# Reshaping a nanobody against a Cro/CI family regulator

The target is a Cro/CI family transcriptional regulator from Bacillaceae: MDKKTVLLLNVEEHLKRMGWTQKELAKRLGKSKDYVSTLKRAKHINLEVAGKLMDVFDLNSLDELFLVAKVDDKNKEK

The starting nanobody, numbered sequentially along its chain: DVQLVESGGGLVQPGGSLRLSCAYSGSNFRVLWVDWYRQAPGKERELVAGIDYFGDDYADSTNYADSVKGRFTISRDSAKNTVYLQMNSLKPEDTAVYYCNALVKIRGEYYLYWGQGTQVTVSS

Folding the sequences together gives this model.
Amino acid sequence: MDKKTVLLLNVEEHLKRMGWTQKELAKRLGKSKDYVSTLKRAKHINLEVAGKLMDVFDLNSLDELFLVAKVDDKNKEK
Amino acid sequence: DVQLVESGGGLVQPGGSLRLSCAYSGSNFRVLWVDWYRQAPGKERELVAGIDYFGDDYADSTNYADSVKGRFTISRDSAKNTVYLQMNSLKPEDTAVYYCNALVKIRGEYYLYWGQGTQVTVSS
């Protein structure tokens, strides 16, 4: 019972699929490369940004936007 | 399972340099990104630098906290399964335990792993 579930944006898999760099995504979003890096690690996302990402990556299902990760908690302290 | 082990910490004088290593080991895994965090006593853990893996030739992208830009450099050596943090022009405020954190894909599932930490102390 020690694993936590974390939701992350699945930006990297879609960049790989599209053949894009983070710079290309930033350009399509009208944002900086640093914004994209921050977005990939975000713990919070507003729905407008989620919709823009779905449009940019041409996604048809909301679940494609996220990945589900488990935190490996073998280390008691962080 | 994947294991992350940090090394390279120590005591250094202000203005000095250290190189931290984060070695990851295991089988049948793909690393998506690796971040360095640090935590000073009584403070929250903060992101220091990150490196994102998109493919060996195109996709390595780095990100830095404003407080370390121009002084720290994150890099990787995929043949050695290691990520480095080169820390130059060290200041007392860089004193902290430094942790590596990795997002890893194993057999179609994603995991976040943390290392045990390595102490960096910058003091006269």
């Amino acid at each position: 019972m020690d694993k936590k579930t974390v939701l992350l944006l699945n930006v990297e898999e879609h960049l790989k699929r599209m053949g894009w760099t983070q710079k290309e995504l930033a350009k399509r979003l009208g944002k900086s490369k640093d914004y994209v890096s921050t977005l990939k690690r975000a713990k919070h996302i507003n729905l407008e940004v989620a919709g823009k990402l779905m449009d940019v990556f041409d996604l048809n299902s909301l679940d494609e936007l996220f990945l589900v990760a488990k935190v490996d908690d073998k280390n008691k302290e962080k | 399972d994947v294991q992350l082990v940090e090394s390279g910490g120590g005591l250094v004088q202000p203005g000095g340099s250290l190189r931290l290593s984060c070695a990851y080991s295991g089988s049948n895994f793909r690393v998506l990104w690796v971040d360095w965090y640090r935590q000073a006593p009584g403070k929250e853990r903060e992101l220091v630098a990150g490196i994102d893996y998109f493919g060996d030739d195109y996709a390595d992208s780095t990100n830095y906290a404003d407080s370390v830009k121009g002084r720290f450099t994150i890099s990787r050596d995929s043949a050695k399964n290691t990520v480095y943090l080169q820390m130059n022009s060290l200041k007392p405020e860089d004193t902290a335990v430094y942790y590596c954190n990795a997002l890893v894909k194993i057999r179609g599932e994603y995991y976040l792993y943390w290392g045990q930490g390595t102490q960096v102390t910058v003091s006269s």

Every structure and binding verdict here comes from computation rather than experiment.

## Across the three loops

Binder L32 and F54 rest against target E12, F54 also meets L15 and Q22, and binder W33 grazes target L8 and R41. Do L32D, W33F and F54L make a tighter or a looser binder? Neither: predicted affinity stays about level, so the starting design remains our baseline. In a shifted pose, F33 packs against L8 and R41 while L54 keeps only E12, perhaps an even trade.

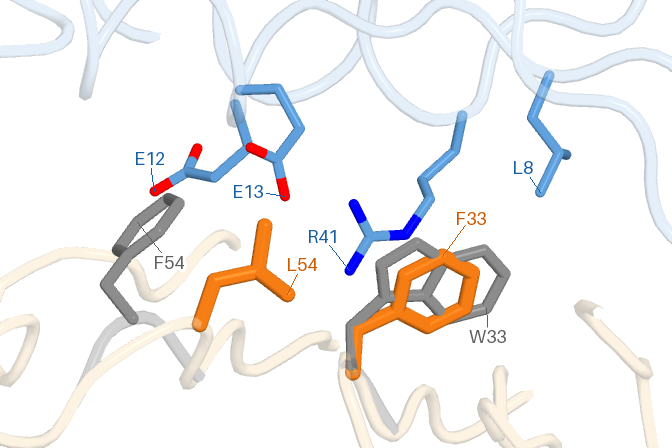
F54L and W33F by target L8, E12 and R41, with old side chains gray, new ones orange and target residues blue. Throughout, dashed lines are the polar contacts of just the one model drawn; only those that persist from model to model count as bonds in the text.

Binder I51 grazes target R41, Y110 hydrogen-bonds to target E13, and Y111 leans on target K70. Does binding go down with I51V, Y110R and Y111G? Yes, it is predicted to fall. The pose shifts and R110 forms a salt bridge with E13, but G111 hardly reaches K70. Glycine may both remove packing and loosen this stretch of CDR3.

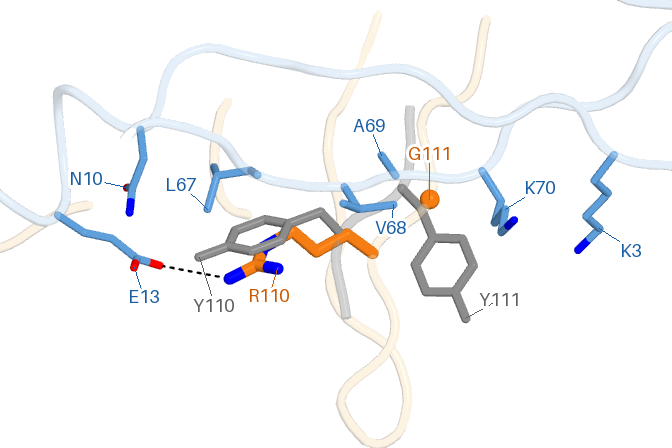
Y110R and Y111G by target E13, L67 and K70.

Binder D35 forms a salt bridge with target R41. Should we expect a boost from D35Y, with Y110L removing the hydroxyl facing target E13? No, expect little difference. Both polar links go and the pose shifts, but Y35 still lies against R41, and L110 against target L67 and A69. Packing may suffice here.

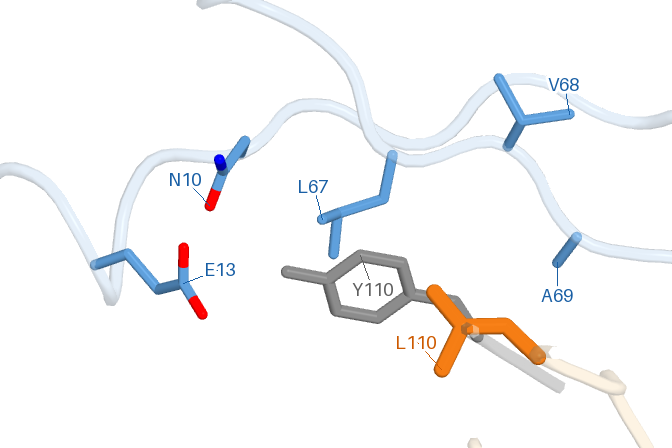
Y110L by target E13, L67 and A69.

Binder Y53 skims target E12, F54 covers target E12, L15 and Q22, and Y113 meets target D72. Should Y53F, F54P and Y113L be avoided? Not necessarily: they are computed to be roughly neutral, and the baseline stands. L113 retains D72, while F53 and P54 make no lasting contact, suggesting that the ring at 54 is dispensable.

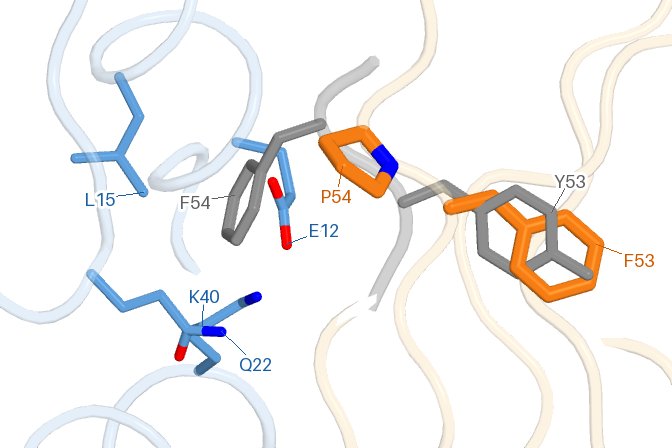
F54P and Y53F by target E12, L15 and Q22.

## CDR3 and the target's strands

Binder L103 touches target L8, K105 pairs with target E13, and Y111 lies on target K70. Is binding tighter or looser with L103Y, K105H and Y111Q? Much looser, by prediction, with no reliable pose to inspect. Crowding at L8 or a lost charge pair could contribute, but no single change can be blamed.

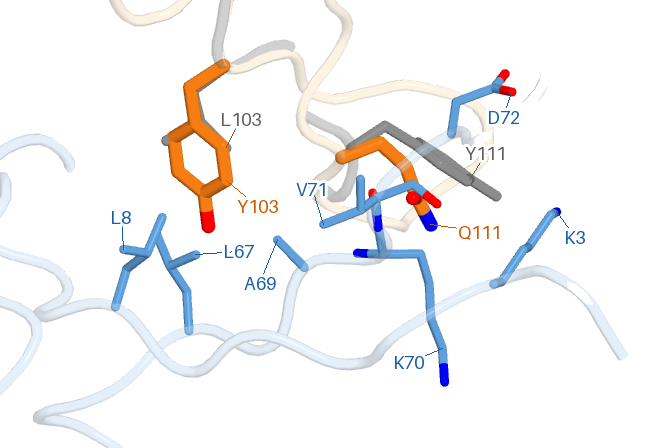
L103Y and Y111Q, overlaid on the baseline pose, by target L8 and K70.

Binder G50 sits at the edge of target R41, while Y110 and Y111 line target L67, A69 and K70. Does binding fall after G50E, Y110I and Y111N? Yes, modelled binding falls steeply, and the binder cannot be placed with confidence. Every design replacing Y111 has declined, hinting that its ring matters, although it never changes alone.

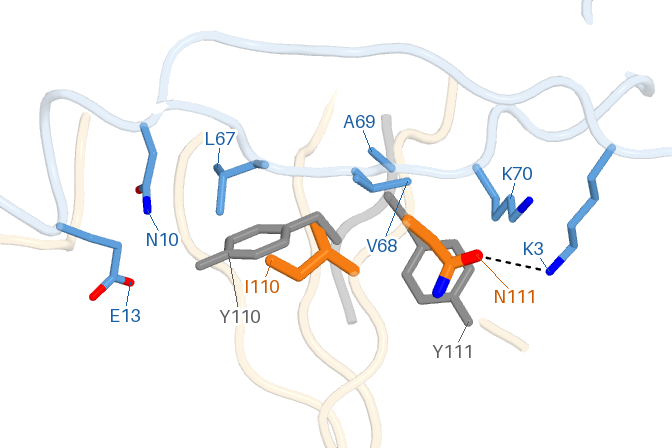
Y110I and Y111N by target L67, A69 and K70.

Binder D52 bridges to target K40 and R41, and L112 nestles against target V6 and V71. Should D52Y and L112S improve binding? No, expect a large decline. No dependable pose emerges, plausibly because a charged anchor and a hydrophobic one disappear together.

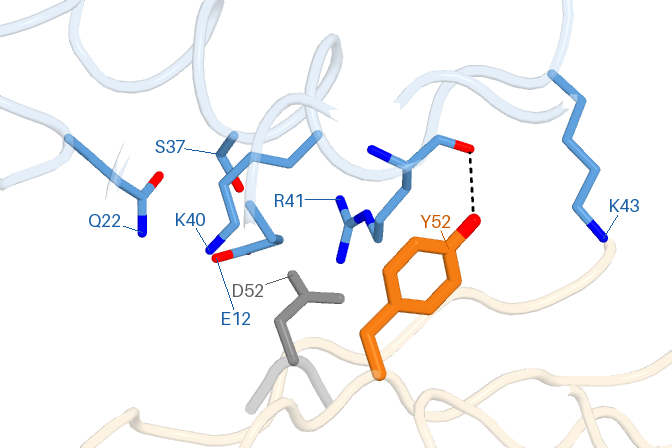
D52Y by target Q22, K40 and R41.

Binder W33 only brushes target L8 and R41, G55 has no regular partner, and L112 sits on the two target valines. Should we avoid W33F, G55D and L112I? No, they raise predicted binding, and all three enter the baseline. F33 packs against R41, and D55 has no stable contact in this model. I112 adds target A69 and keeps the backbone hydrogen bonds to target K70 and D72. Isoleucine favors strand geometry, which may help, though the credit cannot be divided.

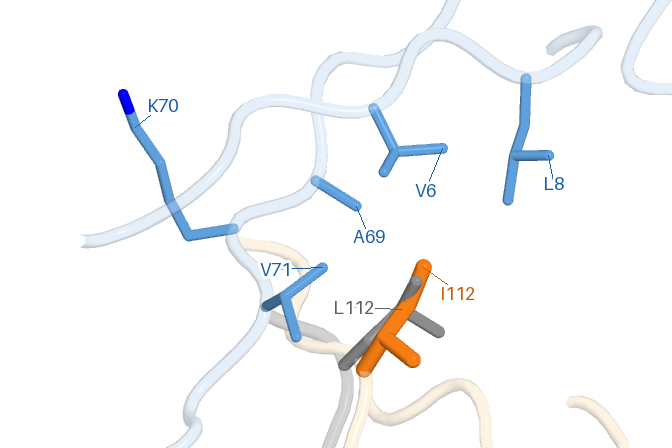
L112I by target V6, A69 and V71.

## CDR2 and the target's helices

Binder L32 touches target E12, F54 now lacks a steady partner, and Y58 lies by target W20 and T21. Do L32D, F54L and Y58E tighten or loosen binding? They are predicted to tighten it, and are carried forward. D32 scarcely meets E12, and L54 reaches target Q22. E58 hydrogen-bonds to the backbone of target Q22 and K23 and forms a salt bridge with target K33. A carboxylate suits both backbone amides and lysine, making E58 a plausible contributor.

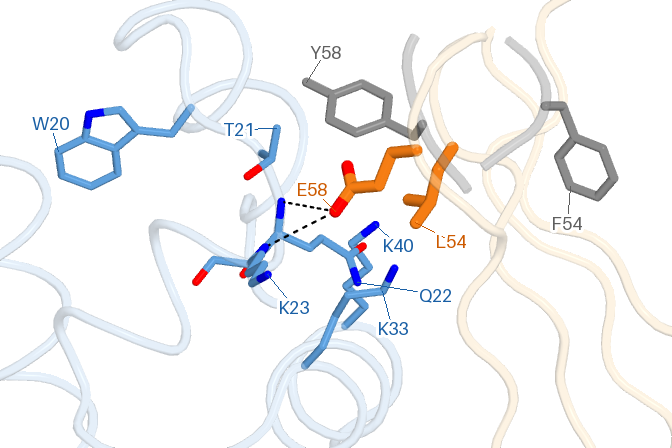
Y58E and F54L by target Q22, K23 and K33.

Binder I51 makes a backbone hydrogen bond to target R41, and D52 engages target Q22, S37, K40 and R41. Does binding drop with I51S and D52M? Yes, the computed drop is large. S51 only skims R41, and M52 holds none of those partners, probably because methionine cannot replace a negative charge.

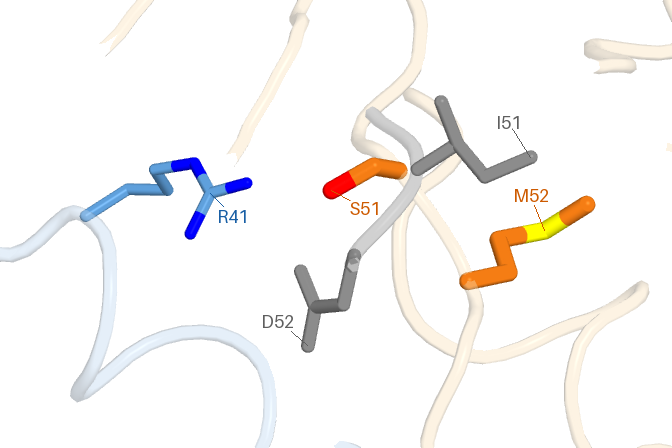
D52M and I51S by target R41, with the old binder overlaid on the new pose.

Binder I51 holds target R41, D55 is now modelled pairing with target K16, and I112 covers target V6, A69 and V71. Can we expect a boost from I51G, D55I and I112T? No, expect far weaker binding. The pose is too uncertain to explain it, though added flexibility, lost charge and reduced hydrophobic packing are candidates.

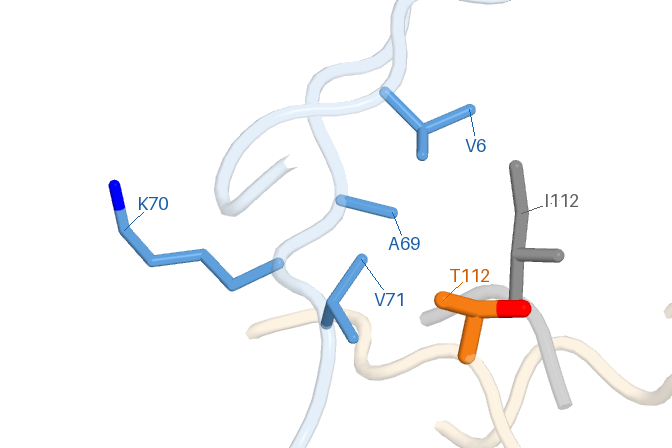
I112T by target V6, A69 and V71.

Binder R30 pairs with target E13, D52 with target K40 and R41, and D55 with target K16. Should R30Q, D52E and D55A be avoided? Yes, predicted binding drops sharply. Q30 and A55 lose their partners, and E52 keeps R41 but loses K40. Length may matter alongside charge at 52, although losing D55 could also be costly.

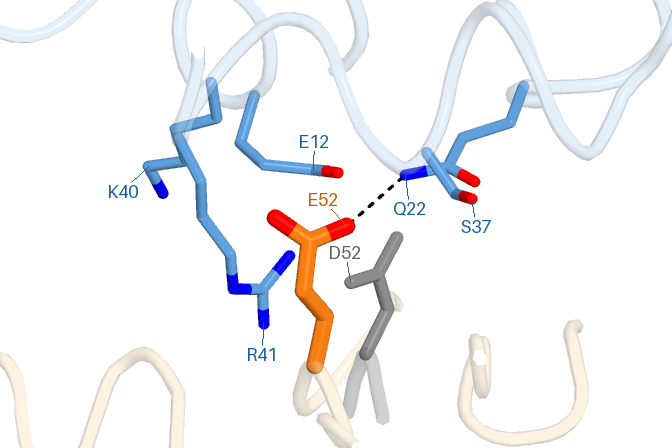
D52E by target Q22, K40 and R41.

## CDR1 and CDR2 among the target's charges

Binder R30 pairs with target E13 but also sits near the positive target K16, while binder Y53 has no lasting contact. Is the design with R30I and Y53L tighter or looser? Tighter, the prediction says, and it becomes the baseline. Neither new side chain steadily touches the target, but binder D32 gains a salt bridge to target K40. The benefit may be indirect, through relieved repulsion or resettled loops.

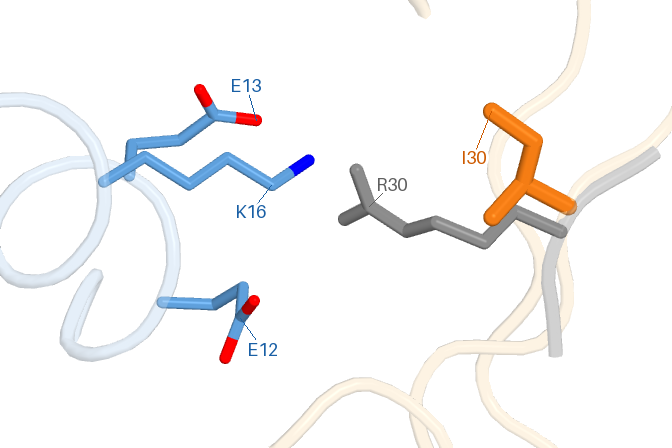
R30I by target E12, E13 and K16.

Binder D52 holds target K40 and R41, L54 now rests on target E12, and D57 pairs with target K33. Does binding go down after D52G, L54N and D57N? Yes, it is predicted to fall a long way. G52 and N57 disengage, and N54 just grazes E12. Removing two acids from a basic surface is the likely cost.

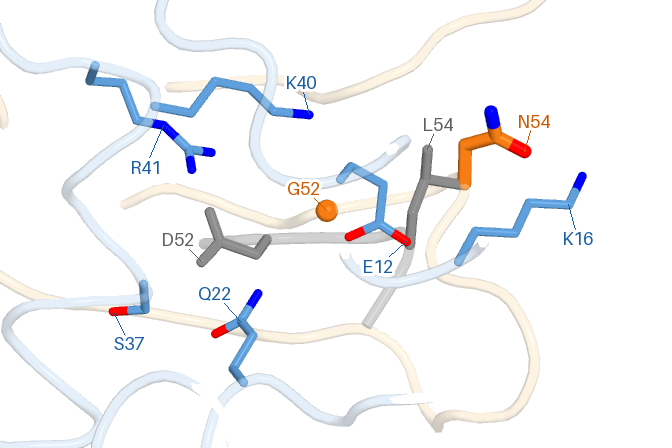
D52G and L54N by target E12, K40 and R41.

Binder L54 touches target E12, and D55 now hydrogen-bonds to the backbone of target Q22. Should L54R and D55N bring a boost? No, expect a severe decline. R54 gains a salt bridge with target E13, but N55 hardly meets Q22, and binder D32 and I51 lose their bonds to target K40 and R41. One new pair seemingly cannot repay a disturbed network.

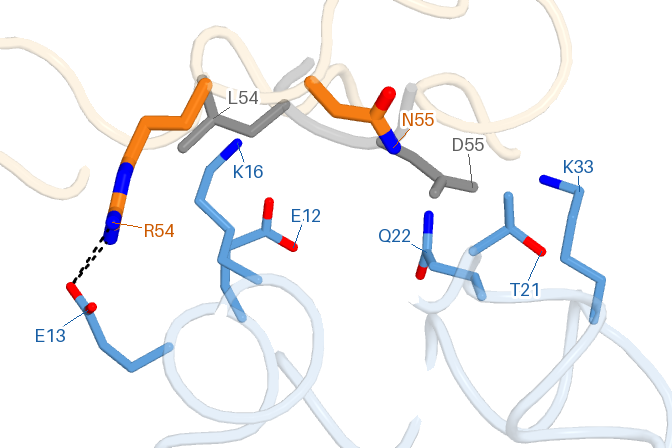
L54R and D55N by target E13, K16 and Q22.

Binder D32 and L54 both touch target E12, and D32 also pairs with target K40. Are D32Y and L54F best avoided? Yes, modelled binding drops. Y32 hydrogen-bonds to target E13 and F54 adds packing against target K16, but these may be worth less than the lost salt bridge.

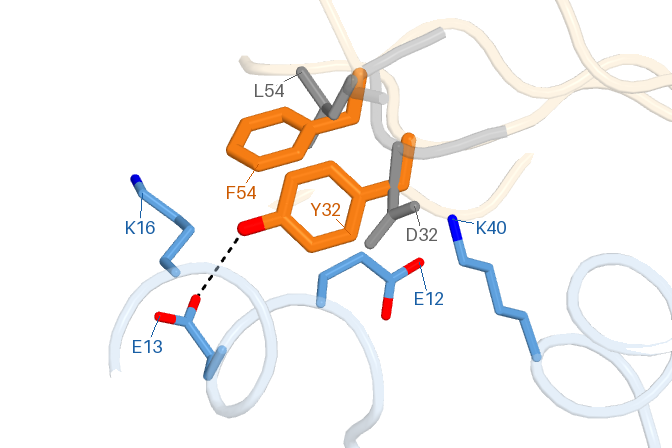
D32Y and L54F by target E12, E13, K16 and K40.

Binder D35 pairs with target R41, D57 with target K33, and Y113 rests on target D72. Do D35Y, D57E and Y113H give tighter or looser binding? Far looser, as computed, with no trustworthy pose to show why. D35Y was tolerated earlier, so its companions or the altered baseline may be responsible.

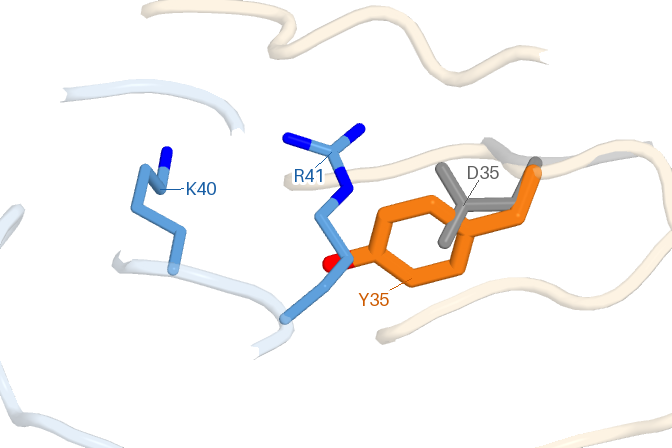
D35Y, overlaid on the baseline pose, by target K40 and R41.

## The whole interface

The best design carries R30I, L32D, W33F, Y53L, F54L, G55D, Y58E and L112I. Its interface is confidently modelled, and its predicted binding is far better than at the start.

Its sequence: DVQLVESGGGLVQPGGSLRLSCAYSGSNFIVDFVDWYRQAPGKERELVAGIDLLDDDEADSTNYADSVKGRFTISRDSAKNTVYLQMNSLKPEDTAVYYCNALVKIRGEYYIYWGQGTQVTVSS

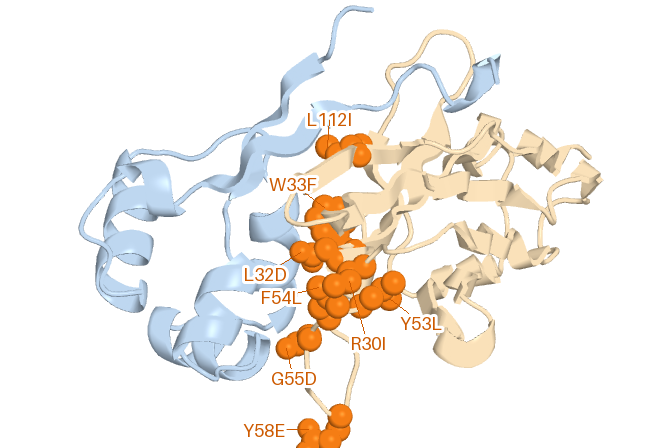
The final complex, with the target pale blue, the binder pale orange and changed side chains as orange spheres.

What does this target want? Along its strands, the predictions favor a CDR3 whose backbone pairs with target K70 and D72. Hydrophobic side chains support that pairing: leucine at binder 103, tyrosine at 111 and isoleucine at 112. Positions 110 and 113 have each accepted leucine.

Against the helices, they favor acids: binder D52 between target K40 and R41, D32 by K40, D35 by R41 and D57 by target K33. The favored design also has acids at 55 and 58, phenylalanine at 33 against target R41, and an uncharged residue at 30.

The predictions argue against replacing binder D52, D55, I51 or Y111, and against small polar residues at 112. Each warning comes from changes made in groups, so it is an inference about that position.